The target is a flavin reductase like domain-containing protein from Chloroflexota.

Target sequence: MPVSAEMLRQAMRNWTTGVSVVTSCANGVCHGMTVNSFTSVSLDPPLVTVTLNRNTRTQALVAQSGVFGVTILREGQEAISKRFAGHSTEAVDRLAGLETFHLVTGVPLLKDGLVALDCRVVYEYPLPNSVLYIAEVLAIQSGEPGQPLVYHNRTYHKLVR

Starting nanobody, numbered sequentially along the chain: QVQLVESGGGLVQAGGSLRLSCAASRRIDDDYVMAWFRQAPGKEREFVAKIWWIDGGTTYGDSVKGRFTISRDKGKNTVYLQMDSLKPEDTAVYYCAALRVGRSARYAEYYKYWGQGTQVTVSS

Modelled complex:
């Protein structure tokens, strides 16, 4: 029997991840979304990947600008993660009221995460419902040392010791 | 080797419309991106629009979004650019280009297959 979407969703609940927020801008419009598809795929050249659903505003901005930022969240930032995890058709500005900064691409990066990565897309692969992006990391800024925000089985956790 | 031939350029008054066509000499495989670029005198080639051949997904350059529409007819091996609300700043040679899916479609330096271009002139 072929694997259903629900079977795969349930299986992937066993996979533990950190939590990141992907941000992008085009034409002065900026947006972001929480992702768990972020990973490192090469150190030299420095490449990372994210997969973004096509029905999201963030994916549209990445497609248009060719750049994105990644902020890896720290323990205690569950509210940030939830804020960027929703998909809303209303004109809700997820970035409003949050402190951000820029490195080289002009994309806003969230302050107070564990680390921020500023990225330029070098590969893009269309999938049926998403686009897989591979990007060169142009700049990195580390935040204060700390523990990660952890995601497992639809809930947030923290590392013990 | 794909040959690309643009047509439909010409002189048009500001506010007017033109439709460009780009015919490919061979069947375009689903793993291709087709794109339009333009080049005004003394400037670098500027990304205008792209379309994924497999599913018709599109992206537009900032200066043309909302005014231009890229489309395709797979049966005719043809990509189109509908240009509405034309401005004198749209005056350029328009190029059709093809790229196998992989590298980002917005950067002209990744494309190896280009048409010879068609002139669009928008008078004020």
């Amino acid at each position: 029997m072929p694997v259903s979407a629900e079977m795969l969703r349930q299986a992937m609940r066993n996979w533990t991840t950190g939590v990141s927020v992907v941000t992008s801008c085009a034409n002065g419009v900026c947006h972001g979304m929480t992702v768990n598809s972020f990973t490192s795929v090469s150190l030299d050249p420095p490449l990372v990947t994210v997969t973004l659903n096509r029905n999201t505003r963030t994916q549209a901005l990445v497609a248009q600008s060719g750049v994105f930022g990644v902020t890896i969240l720290r323990e205690g930032q569950e509210a940030i993660s939830k804020r960027f995890a929703g998909h809303s058709t209303e004109a809700v500005d997820r970035l409003a009221g949050l402190e951000t900064f820029h490195l080289v691409t002009g994309v806003p990066l969230l302050k107070d995460g564990l680390v921020a990565l500023d990225c330029r897309v070098v590969y893009e692969y269309p999938l049926p419902n998403s686009v897989l992006y591979i990007a060169e990391v142009l700049a990195i800024q580390s935040g204060e040392p700390g523990q990660p925000l952890v995601y497992h089985n639809r809930t947030y956790h923290k590392l013990v010791r | 080797q794909v040959q690309l031939v643009e047509s439909g350029g010409g002189l048009v008054q500001a506010g007017g419309s033109l439709r460009l066509s780009c015919a490919a000499s061979r069947r375009i495989d689903d793993d291709y991106v087709m794109a339009w670029f333009r080049q005004a005198p003394g400037k670098e080639r500027e990304f205008v629009a792209k379309i994924w051949w497999i599913d018709g997904g599109t992206t537009y350059g900032d200066s043309v979004k909302g005014r231009f529409t890229i489309s395709r007819d797979k049966g005719k091996n043809t990509v189109y650019l509908q240009m509405d609300s034309l401005k004198p700043e749209d005056t350029a040679v328009y190029y059709c280009a093809a790229l196998r899916v992989g590298r980002s479609a917005r950067y002209a330096e990744y494309y190896k297959y280009w048409g010879q271009g068609t002139q669009v002139t928008v008078s004020s």

All structures here were computed, and every statement about binding rests on how those modelled interfaces were rated, with nothing measured.

The first step was G102A, in the nanobody's CDR3 loop. Gly102 made a main-chain hydrogen bond with the main chain of Glu124, on a strand of the target. Predicted affinity was much lower, and the variant could not be placed on the target with confidence. Glycine tolerates tight spaces and unusual backbone angles, so even an added methyl group may have disturbed this close pairing.

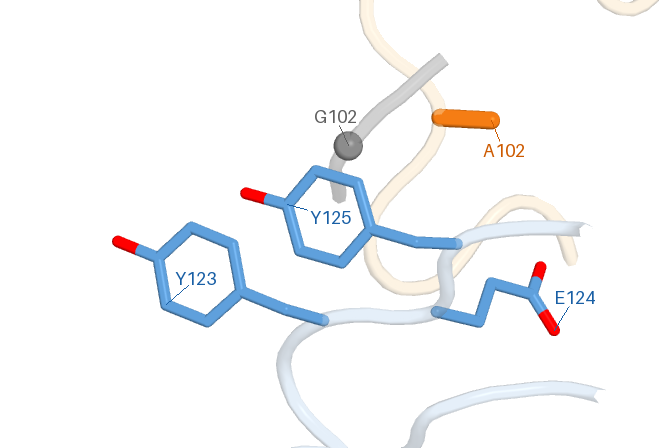
G102A laid onto the parent's pose near target Tyr123, Glu124 and Tyr125, with the old residue in gray, the new one in orange and the target's residues in blue. Only one of the repeated predictions is pictured each time, with dashes for its possible hydrogen bonds; the text goes by what most predictions agree on, which may be fewer bonds.

Next came R103W, at a CDR3 arginine that rested against Tyr123 on the same target strand. The replacement was predicted to diminish binding, and no reliable binding position emerged. Arginine can lay its long, flexible side chain along an aromatic ring, a fit that the rigid indole of tryptophan perhaps could not copy.

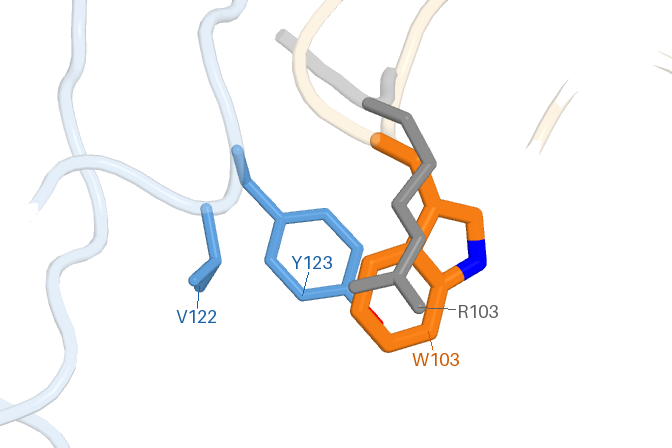
R103W, shown with target Val122 and Tyr123.

R106L replaced a CDR3 arginine that hydrogen-bonded to the backbone of target Gln64 and leaned on Ser65, both in a helix. The predicted effect was strongly positive, and this variant became the parent sequence, the design on which the next replacement was made. Leu106 only grazed the target from Ala63 to Gly66, but the binder's Thr59 now settled against Ala63. Removing a long, charged side chain may have let the nanobody sit better against the helix, even at the price of a hydrogen bond.

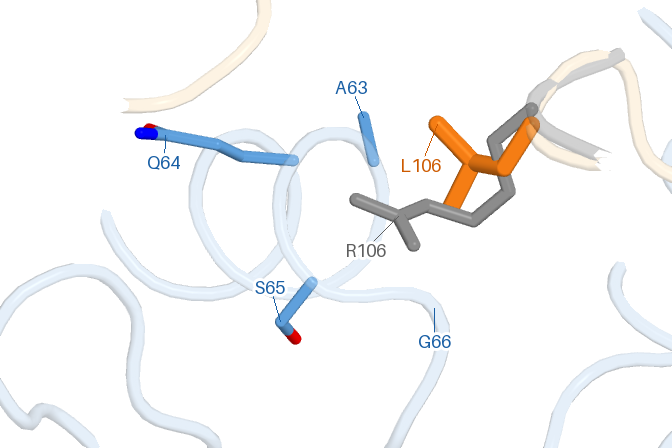
R106L, shown with target Ala63, Gln64, Ser65 and Gly66.

In S104K, the residue replaced was a CDR3 serine whose backbone paired with that of target Val122. Predicted affinity fell sharply, and the model gave no trustworthy arrangement of the two proteins. A long, charged lysine was probably hard to accommodate beside the target's nonpolar Val121 and Val122, where the two backbones had to stay close.

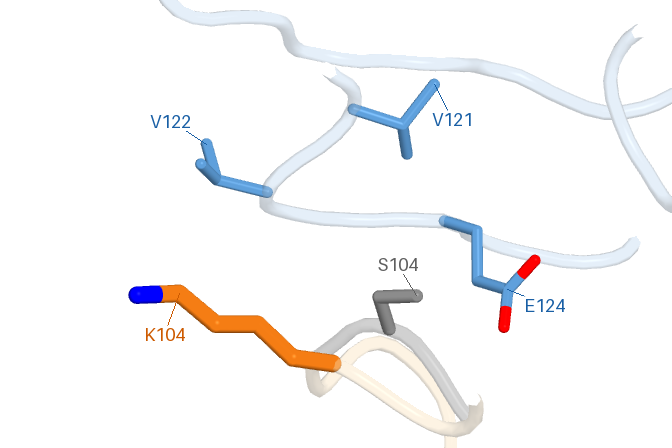
S104K laid onto the parent's pose, with target Val121, Val122 and Glu124.

The following step, Y107D, changed a CDR3 tyrosine that just brushed target Arg120 and Val121. It was predicted to diminish binding greatly. Asp107 kept no consistent contact with the target, despite the nearby arginine. Losing such light contacts hardly explained so large an effect, and the tyrosine may have been supporting the shape of the loop.

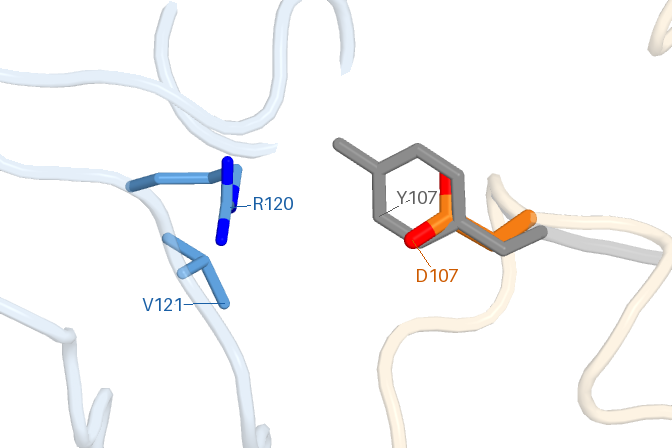
Y107D, shown with target Arg120 and Val121.

V101P altered the CDR3 valine that lay against target Tyr125. Here the predicted effect was strongly negative, and the placement of the nanobody became uncertain. Proline restricts the backbone and lacks an amide hydrogen, so it may have distorted the loop just before Gly102, where the pairing with the target strand began.

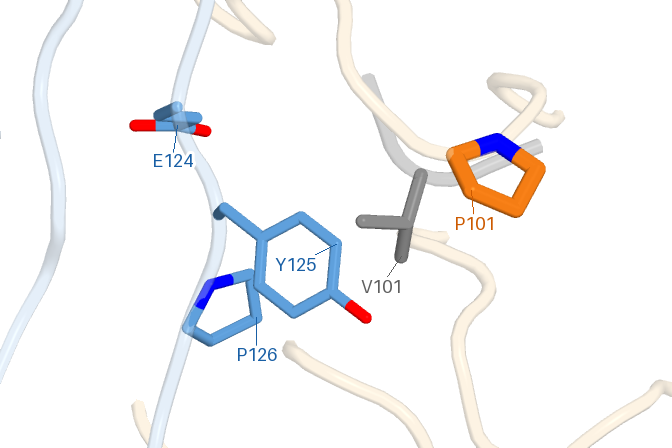
V101P, shown with target Glu124, Tyr125 and Pro126.

With T59S, the change moved to CDR2, where Thr59 sat against Ala63 of the target helix. Predicted affinity was lower. Ser59 only skimmed Ala63 and Gln64, and a new salt bridge between binder Lys50 and target Glu124 did not make up the difference. Serine keeps threonine's hydroxyl but lacks its methyl group, which suggested that the methyl supplied a useful nonpolar contact.

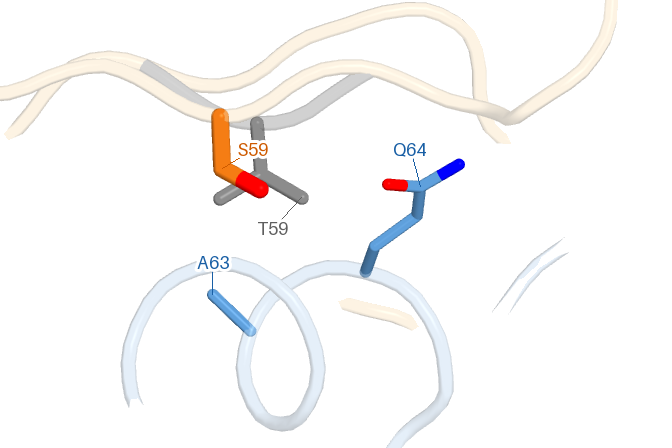
T59S, shown with target Ala63 and Gln64.

L99K concerned a leucine near the start of CDR3 that had no lasting contact with the target. This replacement was predicted to boost binding, and it joined R106L in the parent sequence. Lys99 also stayed clear of the target, so contacts did not explain the gain. An indirect effect on the loop's conformation or on the binder's charge was possible.

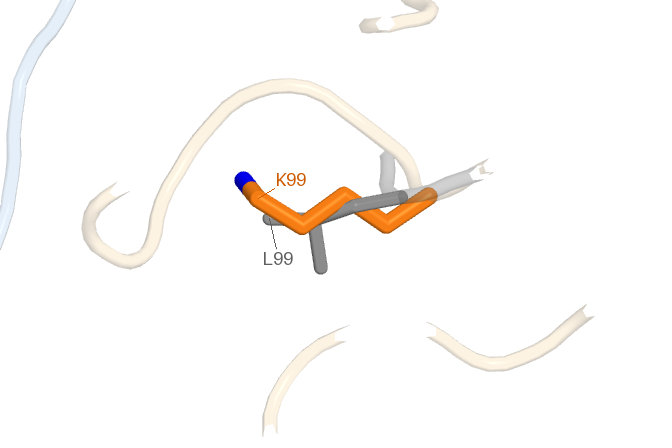
L99K, with no target residue close enough to be drawn.

T59F returned to the CDR2 threonine that touched target Ala63. The predicted effect was large and negative, with no dependable model of the bound state. A phenyl ring offers more nonpolar surface than threonine, but there was probably too little room for it against the helix.

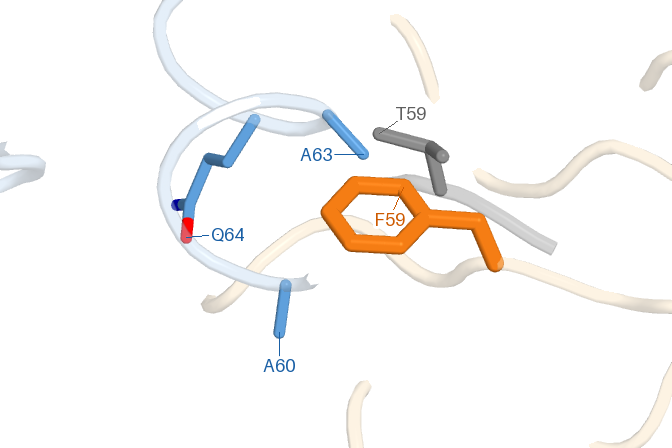
T59F, shown with target Ala60, Ala63 and Gln64.

S104V revisited the CDR3 serine that shared a backbone hydrogen bond with target Val122. Predicted affinity was higher, and the replacement was carried into the parent sequence. Val104 preserved that bond while its side chain nestled against target Val121, Val122 and Glu124. Valine is compact, nonpolar and branched at its beta carbon, which favors an extended backbone. It likely suited both the strand pairing and the neighboring valines in a way that lysine had not.

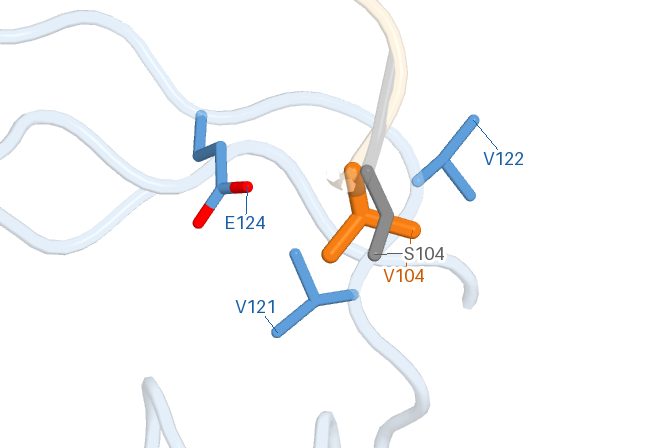
S104V, shown with target Val121, Val122 and Glu124.

Then T59N put an amide side chain in place of the threonine resting on target Ala63. This was predicted to diminish binding. Asn59 still lay against Ala63 and even added a hydrogen bond to its backbone. That bond may not have repaid the cost of drawing a polar amide out of water, or the loss of threonine's branched shape and methyl group.

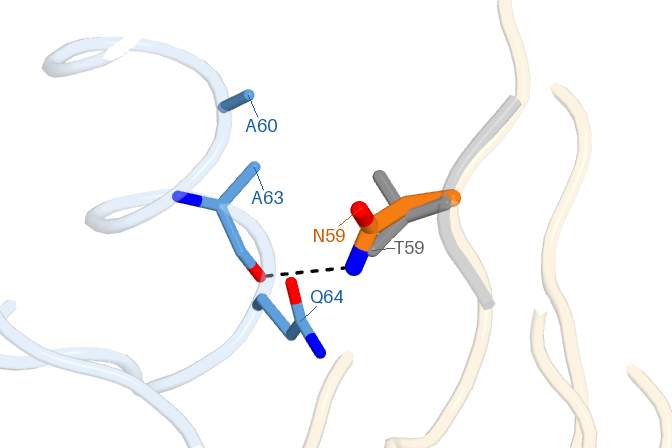
T59N, shown with target Ala60, Ala63 and Gln64.

T59W placed tryptophan at the same position, where the parent's threonine met target Ala63. Predicted affinity dropped steeply, and the model could not settle on a convincing complex. Together with the phenylalanine result, this pointed to a site too confined for an aromatic ring. Threonine seemed to offer the right size, since the smaller serine had also fallen short.

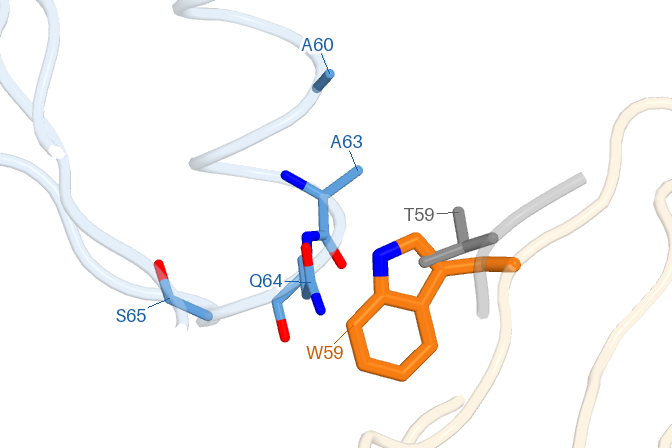
T59W, shown with target Ala60, Ala63, Gln64 and Ser65.

D55E lengthened a CDR2 aspartate that formed a salt bridge with Arg54, in a loop of the target. The predicted effect was negative. Glu55 retained the salt bridge, so the contacts alone did not account for the decline. The extra methylene may have made the pairing less well aligned or more costly to hold in place.

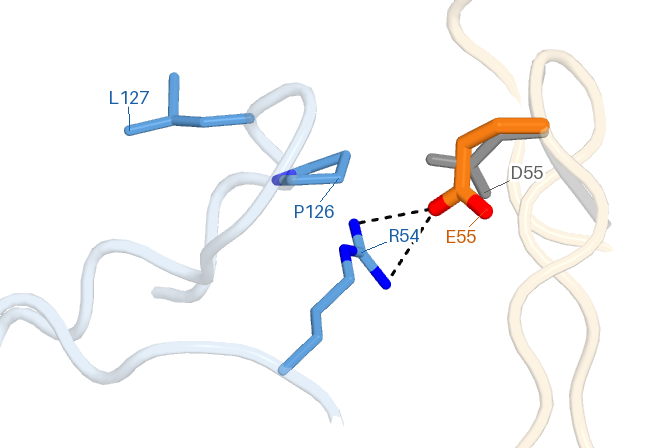
D55E, shown with target Arg54, Pro126 and Leu127.

Y107W exchanged one aromatic residue for another in CDR3, where Tyr107 by then made only glancing contact with target Ser65. Predicted affinity was lower than the parent's. Trp107 found no persistent partner on the target, although binder Arg103 gained a contact with target Val122. The loss was milder than with aspartate, on an earlier parent, so a ring may have partly preserved a structural role that tyrosine filled best.

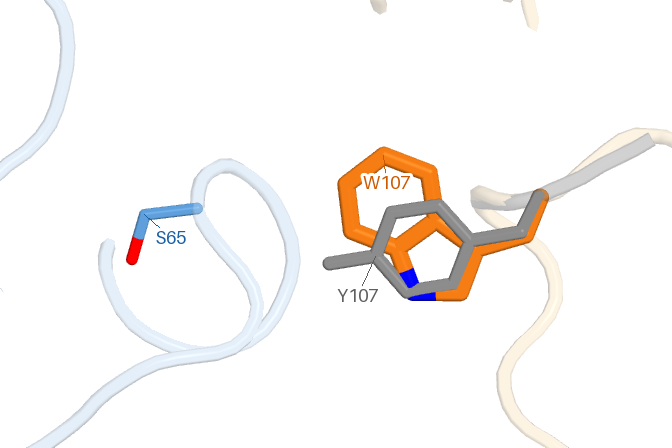
Y107W, shown with target Ser65.

D55N removed the charge from the CDR2 aspartate that paired with target Arg54, while keeping nearly the same shape. It was predicted to diminish binding substantially. In place of the salt bridge, Asn55 hydrogen-bonded through its backbone to Arg54, touched Arg54 and Pro128, and hydrogen-bonded to the backbone of Leu127. The binder's Ile54 also came to lie along target Pro126, Leu127 and Pro128.

Elsewhere, however, binder Thr59 lost target Ala63, and binder Val104 lost both its backbone bond to Val122 and its contact with Glu124. The nanobody appeared to have shifted, gaining contacts on one side while giving up central ones. With the glutamate result, this suggested that both the charge and the short reach of aspartate helped keep it in register.

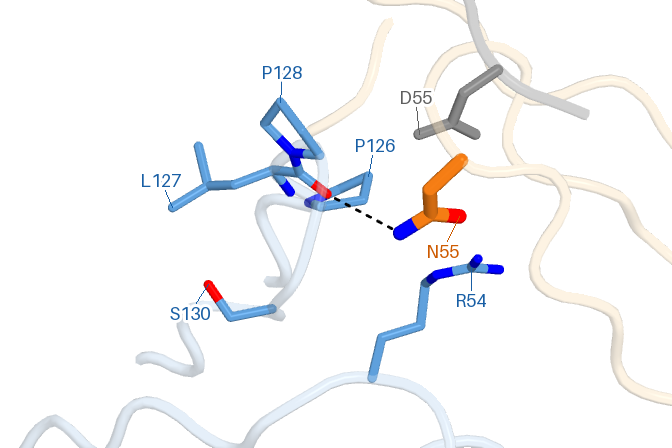
D55N, shown with target Arg54, Pro126, Leu127, Pro128 and Ser130.

V104I added a carbon to the CDR3 valine that touched target Val121, Val122 and Glu124 and bonded to the backbone of Val122. Predicted affinity was essentially unchanged, and the parent sequence kept its valine. Ile104 maintained the backbone bond and the contacts with Val121 and Glu124, though it no longer pressed against Val122. Either beta-branched, nonpolar residue apparently served here, with no benefit from the extra bulk.

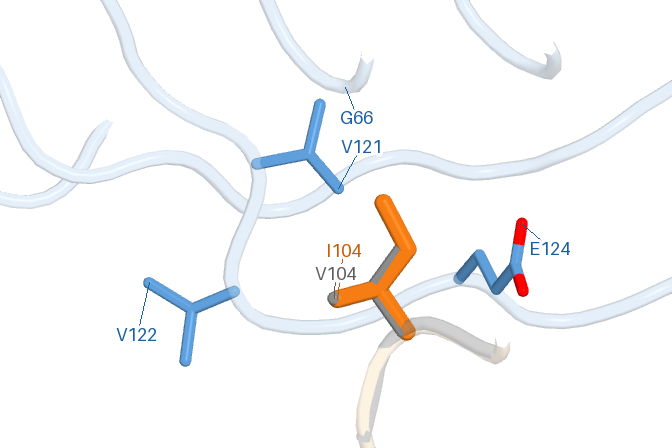
V104I, shown with target Gly66, Val121, Val122 and Glu124.

The best design overall carried L99K/S104V/R106L. Its predicted affinity was much higher than that of the starting nanobody, and its interface was modelled with confidence.

Final sequence: QVQLVESGGGLVQAGGSLRLSCAASRRIDDDYVMAWFRQAPGKEREFVAKIWWIDGGTTYGDSVKGRFTISRDKGKNTVYLQMDSLKPEDTAVYYCAAKRVGRVALYAEYYKYWGQGTQVTVSS

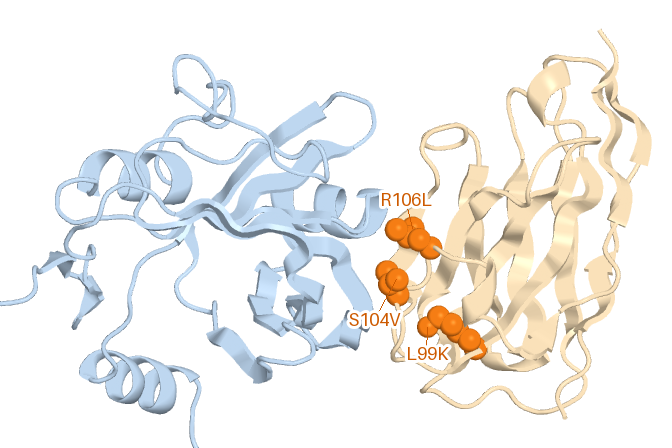
The whole final complex, with the target in pale blue, the binder in pale orange and the side chains that differ from the start as orange spheres.

Taken together, the predictions favored a binder whose CDR3 ran closely along the target strand from Val121 to Tyr125. Binder Gly102, Val104 and Ala105 supplied backbone hydrogen bonds to target Glu124 and Val122, while binder Val101 and Arg103 covered target Tyr125 and Tyr123. The preferred residues were glycine at 102 and a beta-branched, nonpolar one at 104. Around that core, the models favored a short acidic side chain at binder position 55 for target Arg54, threonine at 59 for target Ala63, and leucine over arginine at 106 beside the helix. Lysine at 99 and tyrosine at 107 were also preferred, probably for indirect reasons. Binder Trp52 against target Glu124 and Pro126, Asp62 against Asn27 and Gln64, and Lys65 against Gln64 completed the interface, but were never varied.

The predictions disfavored proline at 101, alanine at 102, tryptophan at 103 and lysine at 104, all along the paired strand. They also went against aromatic rings, serine or asparagine at 59, a longer or uncharged residue at 55, and aspartate or tryptophan at 107. A new hydrogen bond or salt bridge did not by itself raise predicted affinity, and the favored designs were those that kept the strand pairing, the helix contact and the salt bridge to target Arg54 together.